# Side-chain recognition between a helical minibinder and profilin

The starting design was an 80-residue minibinder that rested its first and third helices against profilin, a small actin-binding protein of eukaryotes.

Target sequence: MSWQSYVDDHLIGTGHVVQGAICGVDGAIWAASAGFNVSPEEVQKIVAGFEDPSGLQAGGIYLCGEKHMFIRSDDRFVAGKKDSNGIFAWKANTCVVIGTHGENIQGNNCNTCVGNLADYLMNSGM

Starting binder sequence: SPGRPAADLTPAERRERQAQRQFLMDRAFEVEALLERLRRRGVSDATLRRIRERMLEEIRREDPEFAYILRRVFEFFAAQ

Computed backbone of the complex, before any changes:
């Protein structure tokens, strides 16, 4: 199994996530859904927000060059929103799982899928 | 020797390190695919582990933080 299959099967294939990625905490992109062109810099800023949210609070959360309003975060979790689109990021130990949803997907379902994959990876040594 | 923290690097050095890390992560997936084919052909787990360890040691000398991440990736797929 590859990182791409985790994105395709456990995020996109659920029907609850429109775009998804698994990235290293260093910002490297391990896998991303087609067209989800997140940059290492965008990922690094999200990862920094787990310990210190001030940059995301002040500047917003960028994914694929699109600014999202910061909603909340903690040491494992970041949430943002742009119009009816939501983004969620969940931290494991060495990686972060990112997922987005649009207006036809409930944010809670997207967030649960993203969080469940991150938990699985963390419990599996990631 | 350990790699420098990102805060000590110039913007150009950060971009170069990030490009190198992206390249190595992509290559790690190719290496894992090859090692799985070798395992199916009867190459011992001890031999496969030595190949991974040699690659990881070479990376660790220049980028120990990234080598740690790659080790966790290799261990994850080995346990699958």
């Amino acid at each position: 199994m590859s990182w791409q299959s985790y994105v395709d099967d456990h995020l996109i294939g659920t029907g609850h996530v429109v775009q998804g990625a698994i990235c290293g905490v260093d910002g490297a992109i391990w896998a991303a859904s087609a067209g989800f062109n997140v940059s290492p810099e965008e990922v690094q800023k999200i990862v920094a927000g787990f310990e210190d949210p001030s940059g995301l609070q002040a500047g917003g959360i960028y994914l694929c060059g699109e600014k999202h309003m910061f909603i909340r975060s903690d040491d494992r979790f970041v949430a943002g929103k742009k119009d009816s689109n939501g983004i969620f990021a969940w931290k494991a130990n060495t990686c972060v799982v990112i997922g987005t949803h649009g207006e036809n997907i409930q944010g809670n379902n997207c967030n649960t899928c993203v969080g469940n994959l991150a938990d699985y990876l963390m419990n599996s040594g990631m | 020797s350990p790699g420098r923290p990102a805060a000590d690097l110039t913007p150009a050095e950060r971009r170069e390190r990030q490009a190198q890390r992206q390249f190595l992560m992509d290559r790690a997936f190719e290496v894992e695919a090859l090692l799985e084919r070798l395992r199916r052909r009867g190459v011992s787990d001890a031999t496969l582990r030595r190949i991974r360890e040699r690659m990881l040691e070479e990376i660790r000398r220049e980028d120990p933080e990234f080598a740690y991440i790659l080790r966790r990736v290799f261990e994850f797929f080995a346990a699958q």

Helix 1 made mostly polar contacts. Its Gln18 hydrogen-bonded to profilin's Gln44, its Arg21 formed a salt bridge with profilin's Asp26, and its Gln22 bonded to the backbone of profilin's Ile29. The binder's Met25, with Ile69, Val73, Phe76 and Phe77 from helix 3, covered a hydrophobic surface around the target's Trp3 and Trp30. At the binder's C-terminus, Gln80 hydrogen-bonded to target Tyr6 and Tyr120.

Nothing was measured experimentally; all structures and binding effects were predicted by computation.

## 1. R21H

The change R21H, in helix 1, was predicted to impair binding severely. Arg21 had lain against the target's Asp26 and paired with its charge, whereas the histidine variant could not be placed reliably. Histidine is shorter and mostly neutral, so it probably could not sustain the salt bridge. The starting design remained the running best.

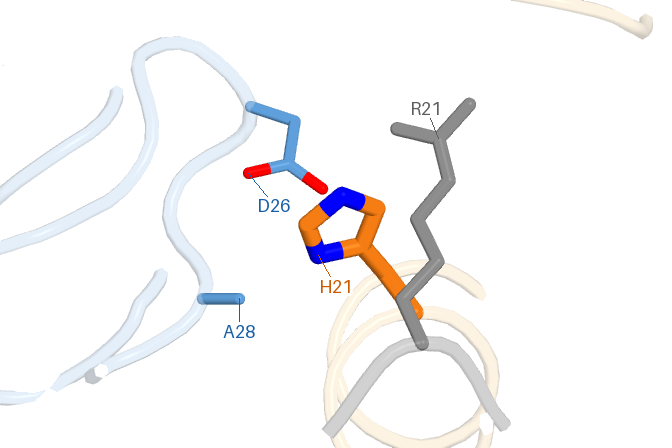
R21H laid onto the earlier pose near target Asp26 and Ala28, with the old side chain gray, the new one orange and target residues blue. These views use one predicted model apiece and draw its polar contacts as dashes; the text follows the consensus of the predictions, so the two can differ.

## 2. F29P

With F29P, further along helix 1, the design came out ahead in the prediction and became the running best. Phe29 had only grazed profilin's Trp3, and proline made no persistent target contact in this model. The contacts did not explain the gain, especially as proline usually strains a helix.

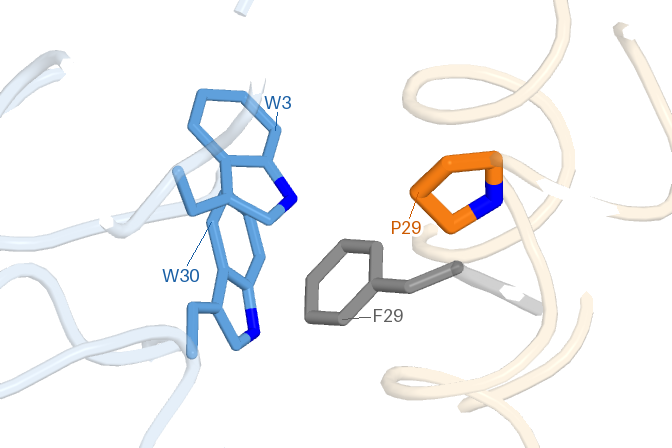
F29P beside the target's Trp3 and Trp30.

## 3. Q80I

Q80I altered the binder's terminal residue, and predicted affinity fell sharply. Glutamine had hydrogen-bonded to target Tyr6; isoleucine merely brushed that tyrosine and Tyr120. A hydrocarbon side chain offers a tyrosine hydroxyl no bonding partner, which may account for the loss. Gln80 was retained.

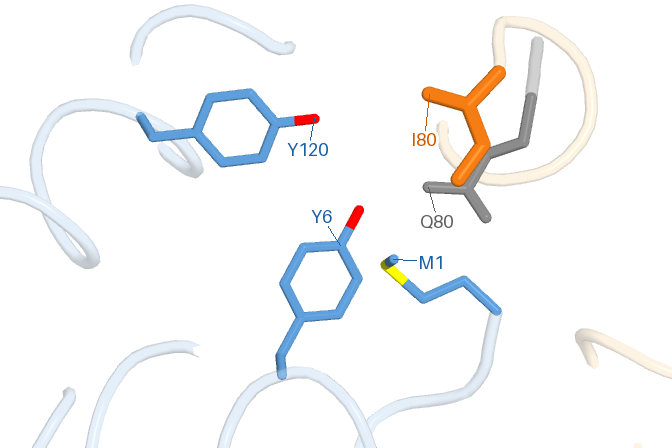
Q80I with profilin's Met1, Tyr6 and Tyr120.

## 4. F66R

The helix 3 variant F66R was far inferior by the score and was set aside. Phe66 had made only glancing contact with target Asp26, yet arginine left the complex without a dependable arrangement. So slight a contact did not explain the result, although the ring may have supported the binder's own packing.

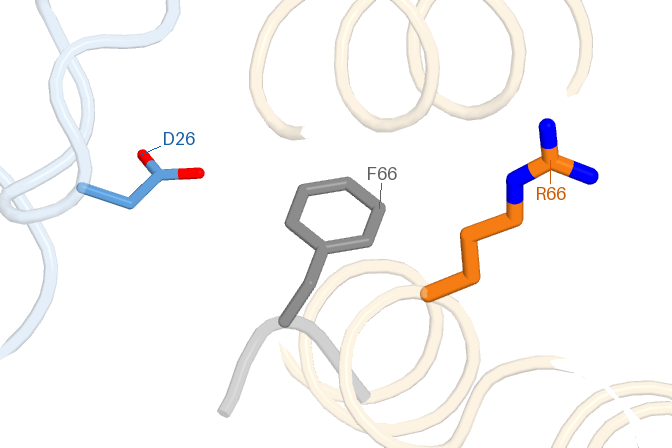
F66R superimposed on the earlier pose, next to target Asp26.

## 5. F76R

After F76R, also in helix 3, the modelled interface deteriorated greatly. Phe76 had nestled among profilin's Trp3, Tyr6, Leu121, Ser124 and Met126, and no convincing binding mode emerged with arginine. Burying a charge in this largely nonpolar pocket would probably cost hydration as well as the fit of the ring. Phenylalanine stayed.

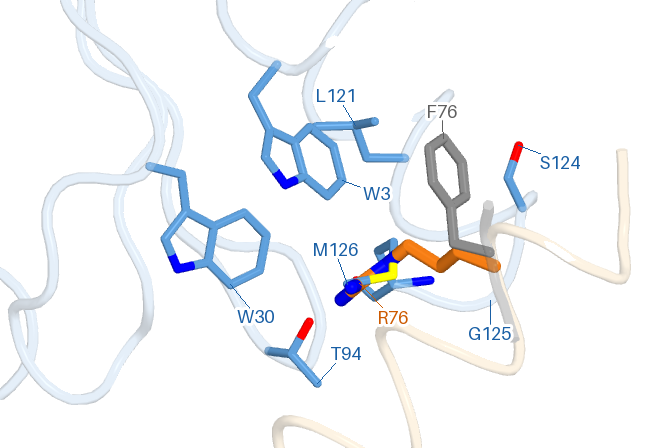
F76R laid onto the earlier pose amid target residues including Trp3, Leu121, Ser124 and Met126.

## 6. I69H

I69H, in helix 3, came out far behind in the prediction and was dropped. Isoleucine had rested on the target's Asp26 and Trp30, while the histidine variant's placement was uncertain. A flat, polar imidazole may have suited the surface beside the tryptophan less well than an aliphatic group.

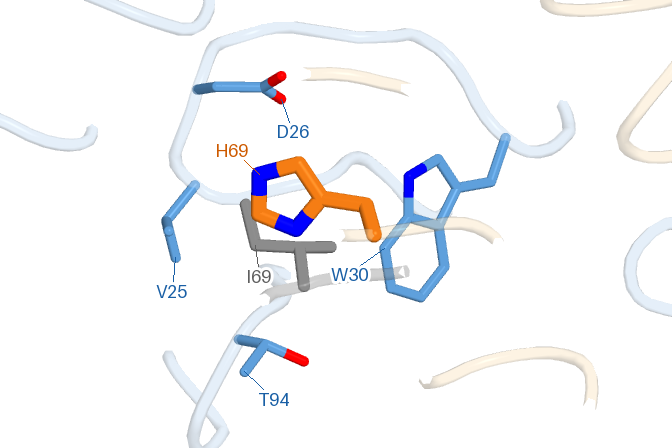
I69H among profilin's Val25, Asp26, Trp30 and Thr94.

## 7. D26E

D26E lengthened the binder's own Asp26, in helix 1, and predicted affinity rose. Neither acid held a steady contact with profilin, but other contacts shifted. Binder Gln18 gained a hydrogen bond to the backbone of target Asp26, binder Gln22 met target Ala28, and binder Phe77 met target Ser2, while binder Ile69 left target Asp26. The benefit therefore seemed indirect. Glu26 was carried forward.

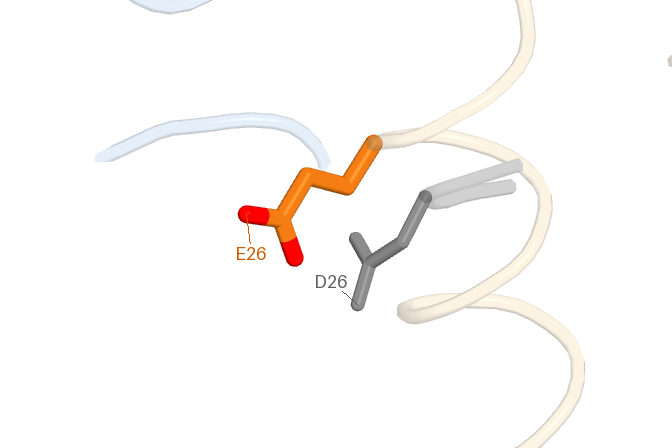
D26E on the binder, with no target residue near enough to be drawn.

## 8. I69L

The change I69L was predicted to improve binding and joined the running best. Isoleucine had by then been leaning only on target Trp30; leucine kept that contact and also reached target Thr94. Moving the branch one carbon outward apparently gave a better fit while preserving the nonpolar character that histidine had lacked.

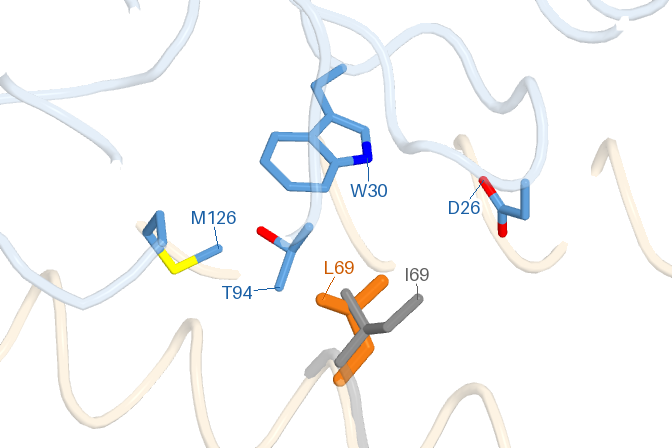
I69L with the target's Asp26, Trp30, Thr94 and Met126.

## 9. R21P

With R21P, predicted affinity fell steeply, so Arg21 was kept. The salt bridge to target Asp26 could no longer form, and the binder found no reliable orientation. Proline might also have distorted helix 1, but the similar result with histidine pointed to the missing long, positive side chain as a shared cause.

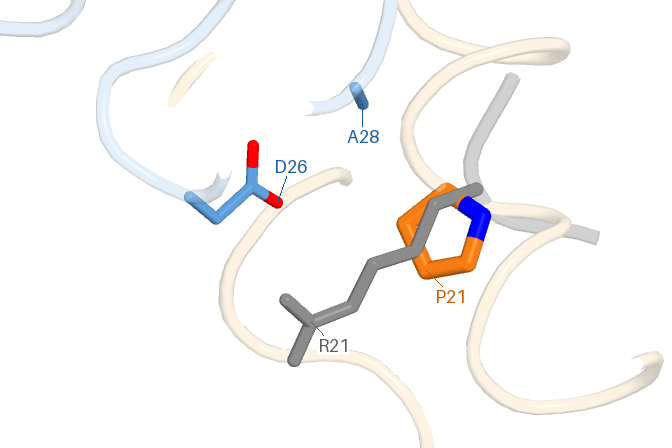
R21P overlaid on the earlier pose beside profilin's Asp26 and Ala28.

## 10. Q80Y

Q80Y put a tyrosine at the C-terminus and was markedly inferior by the score. In the running best, which stood unchanged, Gln80 bonded to both Tyr6 and Tyr120 of the target; the variant gave no trustworthy complex. Tyrosine can form hydrogen bonds, so this step and Q80I together suggested that the size and geometry of the amide mattered along with its polarity.

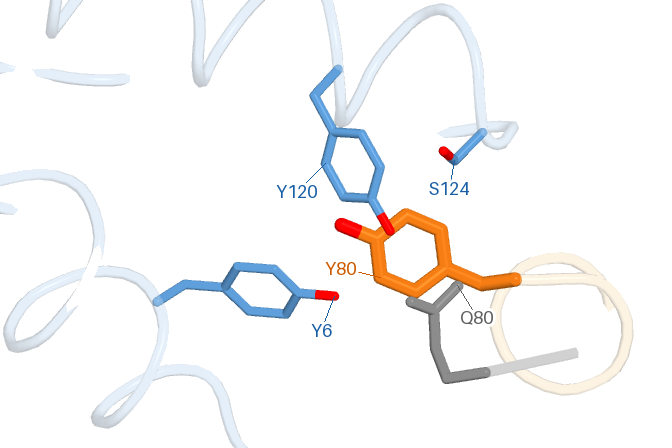
Q80Y placed on the earlier pose near target Tyr6, Tyr120 and Ser124.

## 11. Q18D

Under Q18D, in helix 1, the modelled interface deteriorated badly, and the change was discarded. Glutamine had lain against profilin's Ala28 and Pro40, but the aspartate variant had no well-defined position on the target. Aspartate has less reach, cannot donate a side-chain hydrogen bond and would bring negative charge near target Asp26. Any of these could have contributed.

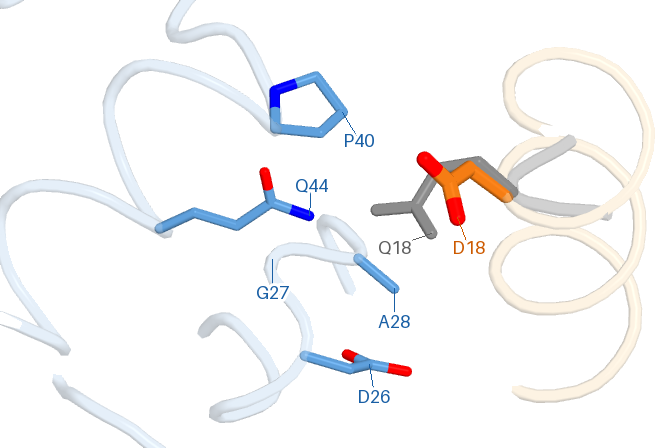
Q18D laid onto the earlier pose with target Asp26, Gly27, Ala28, Pro40 and Gln44.

## 12. R14E

The charge reversal R14E, early in helix 1, was superior by the score and became the running best. Arginine had made no lasting target contact, whereas glutamate hydrogen-bonded to profilin's Gln44, whose amide is a natural donor to a carboxylate. Binder Gln18 also gained a bond to the backbone of target Ala28, while binder Gln22 lost its contact with that alanine and its bond to the backbone of target Ile29. The new bonds plausibly outweighed those losses.

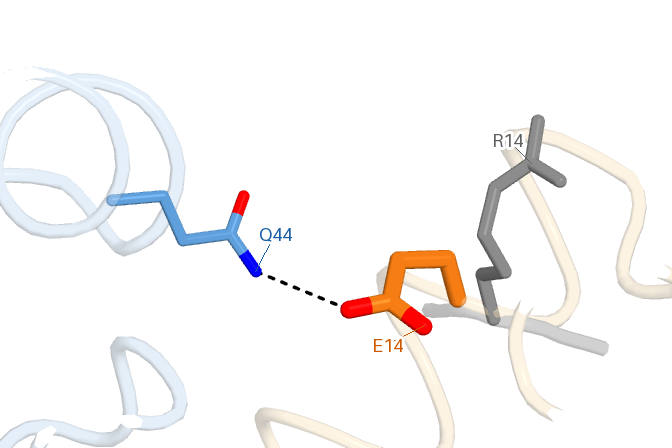
R14E next to the target's Gln44.

## 13. M25F

M25F, in helix 1, was predicted to impair binding heavily and was not kept. Methionine had spanned the target's Trp3 and Trp30; with phenylalanine, the model settled on no credible docking. The rigid ring may have been unable to follow a contour that the slender, flexible methionine fitted.

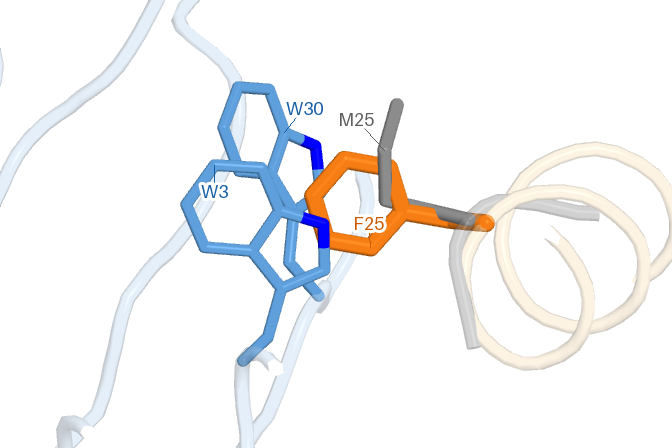
M25F superimposed on the earlier pose beside target Trp3 and Trp30.

## 14. E26S

E26S left the design about level in the prediction, and the running best kept Glu26. Glutamate had skimmed target Trp30, and serine made no consistent contact. Binder Gln22 regained its contact with target Ala28 and its bond to the backbone of target Ile29, without evident net benefit. Binder position 26 appeared to contribute little directly.

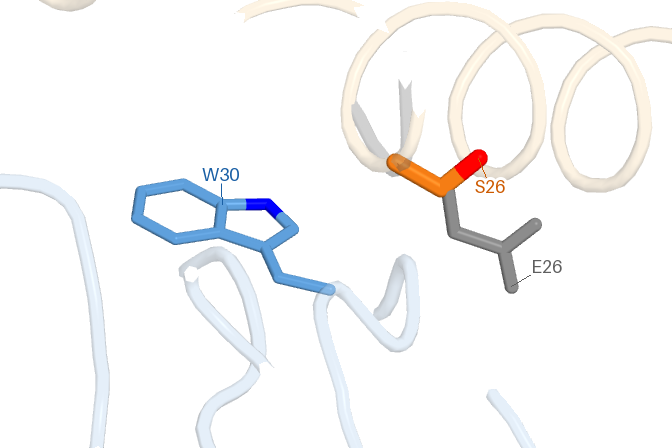
E26S near profilin's Trp30.

## 15. Q22I

The helix 1 change Q22I came out a long way behind in the prediction, leaving glutamine in place. Gln22 had rested on target Ile29, and the variant could not be positioned with any certainty. Although that neighbour was hydrophobic, the shorter, branched isoleucine perhaps lacked the reach or polarity to lie along the adjoining backbone.

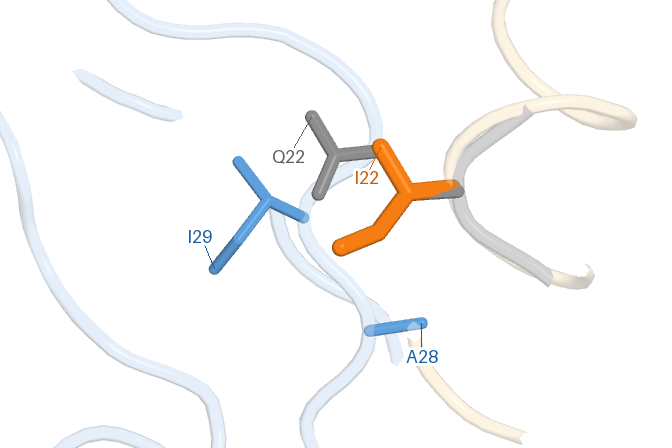
Q22I overlaid on the earlier pose with target Ala28 and Ile29.

## 16. M25L

With M25L, predicted affinity fell by a wide margin, and methionine was retained. Leucine still met target Trp30 but no longer reached Trp3. Binder Gln18 lost its bonds to the backbone of target Asp26 and Ala28, along with its contact with target Pro40. Binder Gln22 bonded to the backbone of target Ile29 and binder Arg72 met target Thr94, but these gains did not compensate. Together with M25F, this implied that hydrophobicity alone was insufficient here.

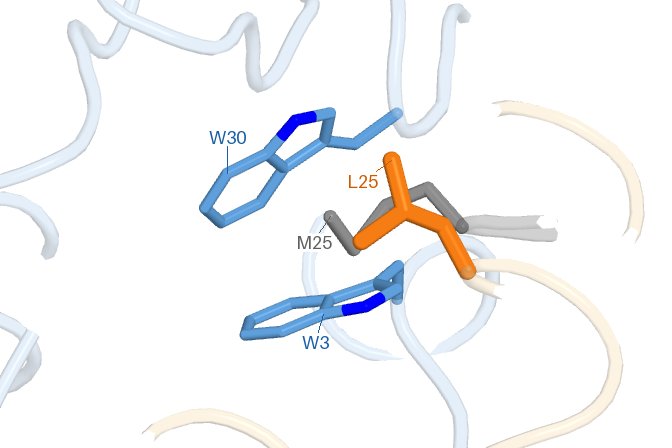
M25L beside the target's Trp3 and Trp30.

## The final design

The best design overall was that of step 12, which carried R14E/D26E/F29P/I69L. It came out far ahead of the start in the prediction, and its interface was modelled with confidence. In that model, binder Pro29 lay against profilin's Ser2 and Trp3.

Final binder sequence: SPGRPAADLTPAEERERQAQRQFLMERAPEVEALLERLRRRGVSDATLRRIRERMLEEIRREDPEFAYLLRRVFEFFAAQ

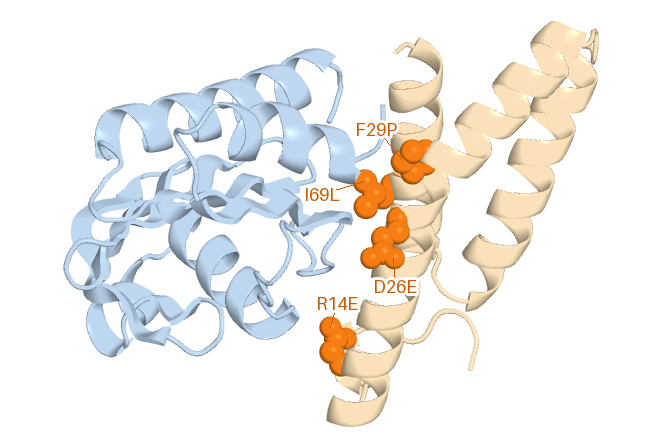
The whole final complex, with profilin pale blue, the binder pale orange and the side chains of R14E/D26E/F29P/I69L as orange spheres.

## What profilin asked of a binder

The predictions favored a closely fitted hydrophobic centre. On the binder, this meant phenylalanine at 76 for the pocket lined by target Trp3, Tyr6, Leu121 and Met126, flexible methionine at 25 across target Trp3 and Trp30, and leucine at 69 against target Trp30 and Thr94. Binder Val73 and Phe77 completed this patch, and Arg72 bonded to the backbone of target Gly125, although none of these three was varied.

Around that centre, the models preferred long polar side chains on the binder: glutamate at 14 for target Gln44, glutamine at 18 for the backbone of target Asp26 and Ala28, arginine at 21 for the charge of target Asp26, glutamine at 22 beside target Ile29, and glutamine at 80 for target Tyr6 and Tyr120. Binder position 26 accepted glutamate or serine, and proline was preferred to phenylalanine at 29 for reasons that remained unclear.

The predictions argued against placing charged or polar groups in the hydrophobic centre, removing the salt bridge, exchanging Met25 for a branched or aromatic residue, and replacing the interface glutamines with shorter or bulkier side chains. They also favored keeping binder Phe66, a reminder that a residue with little target contact was not necessarily free to change.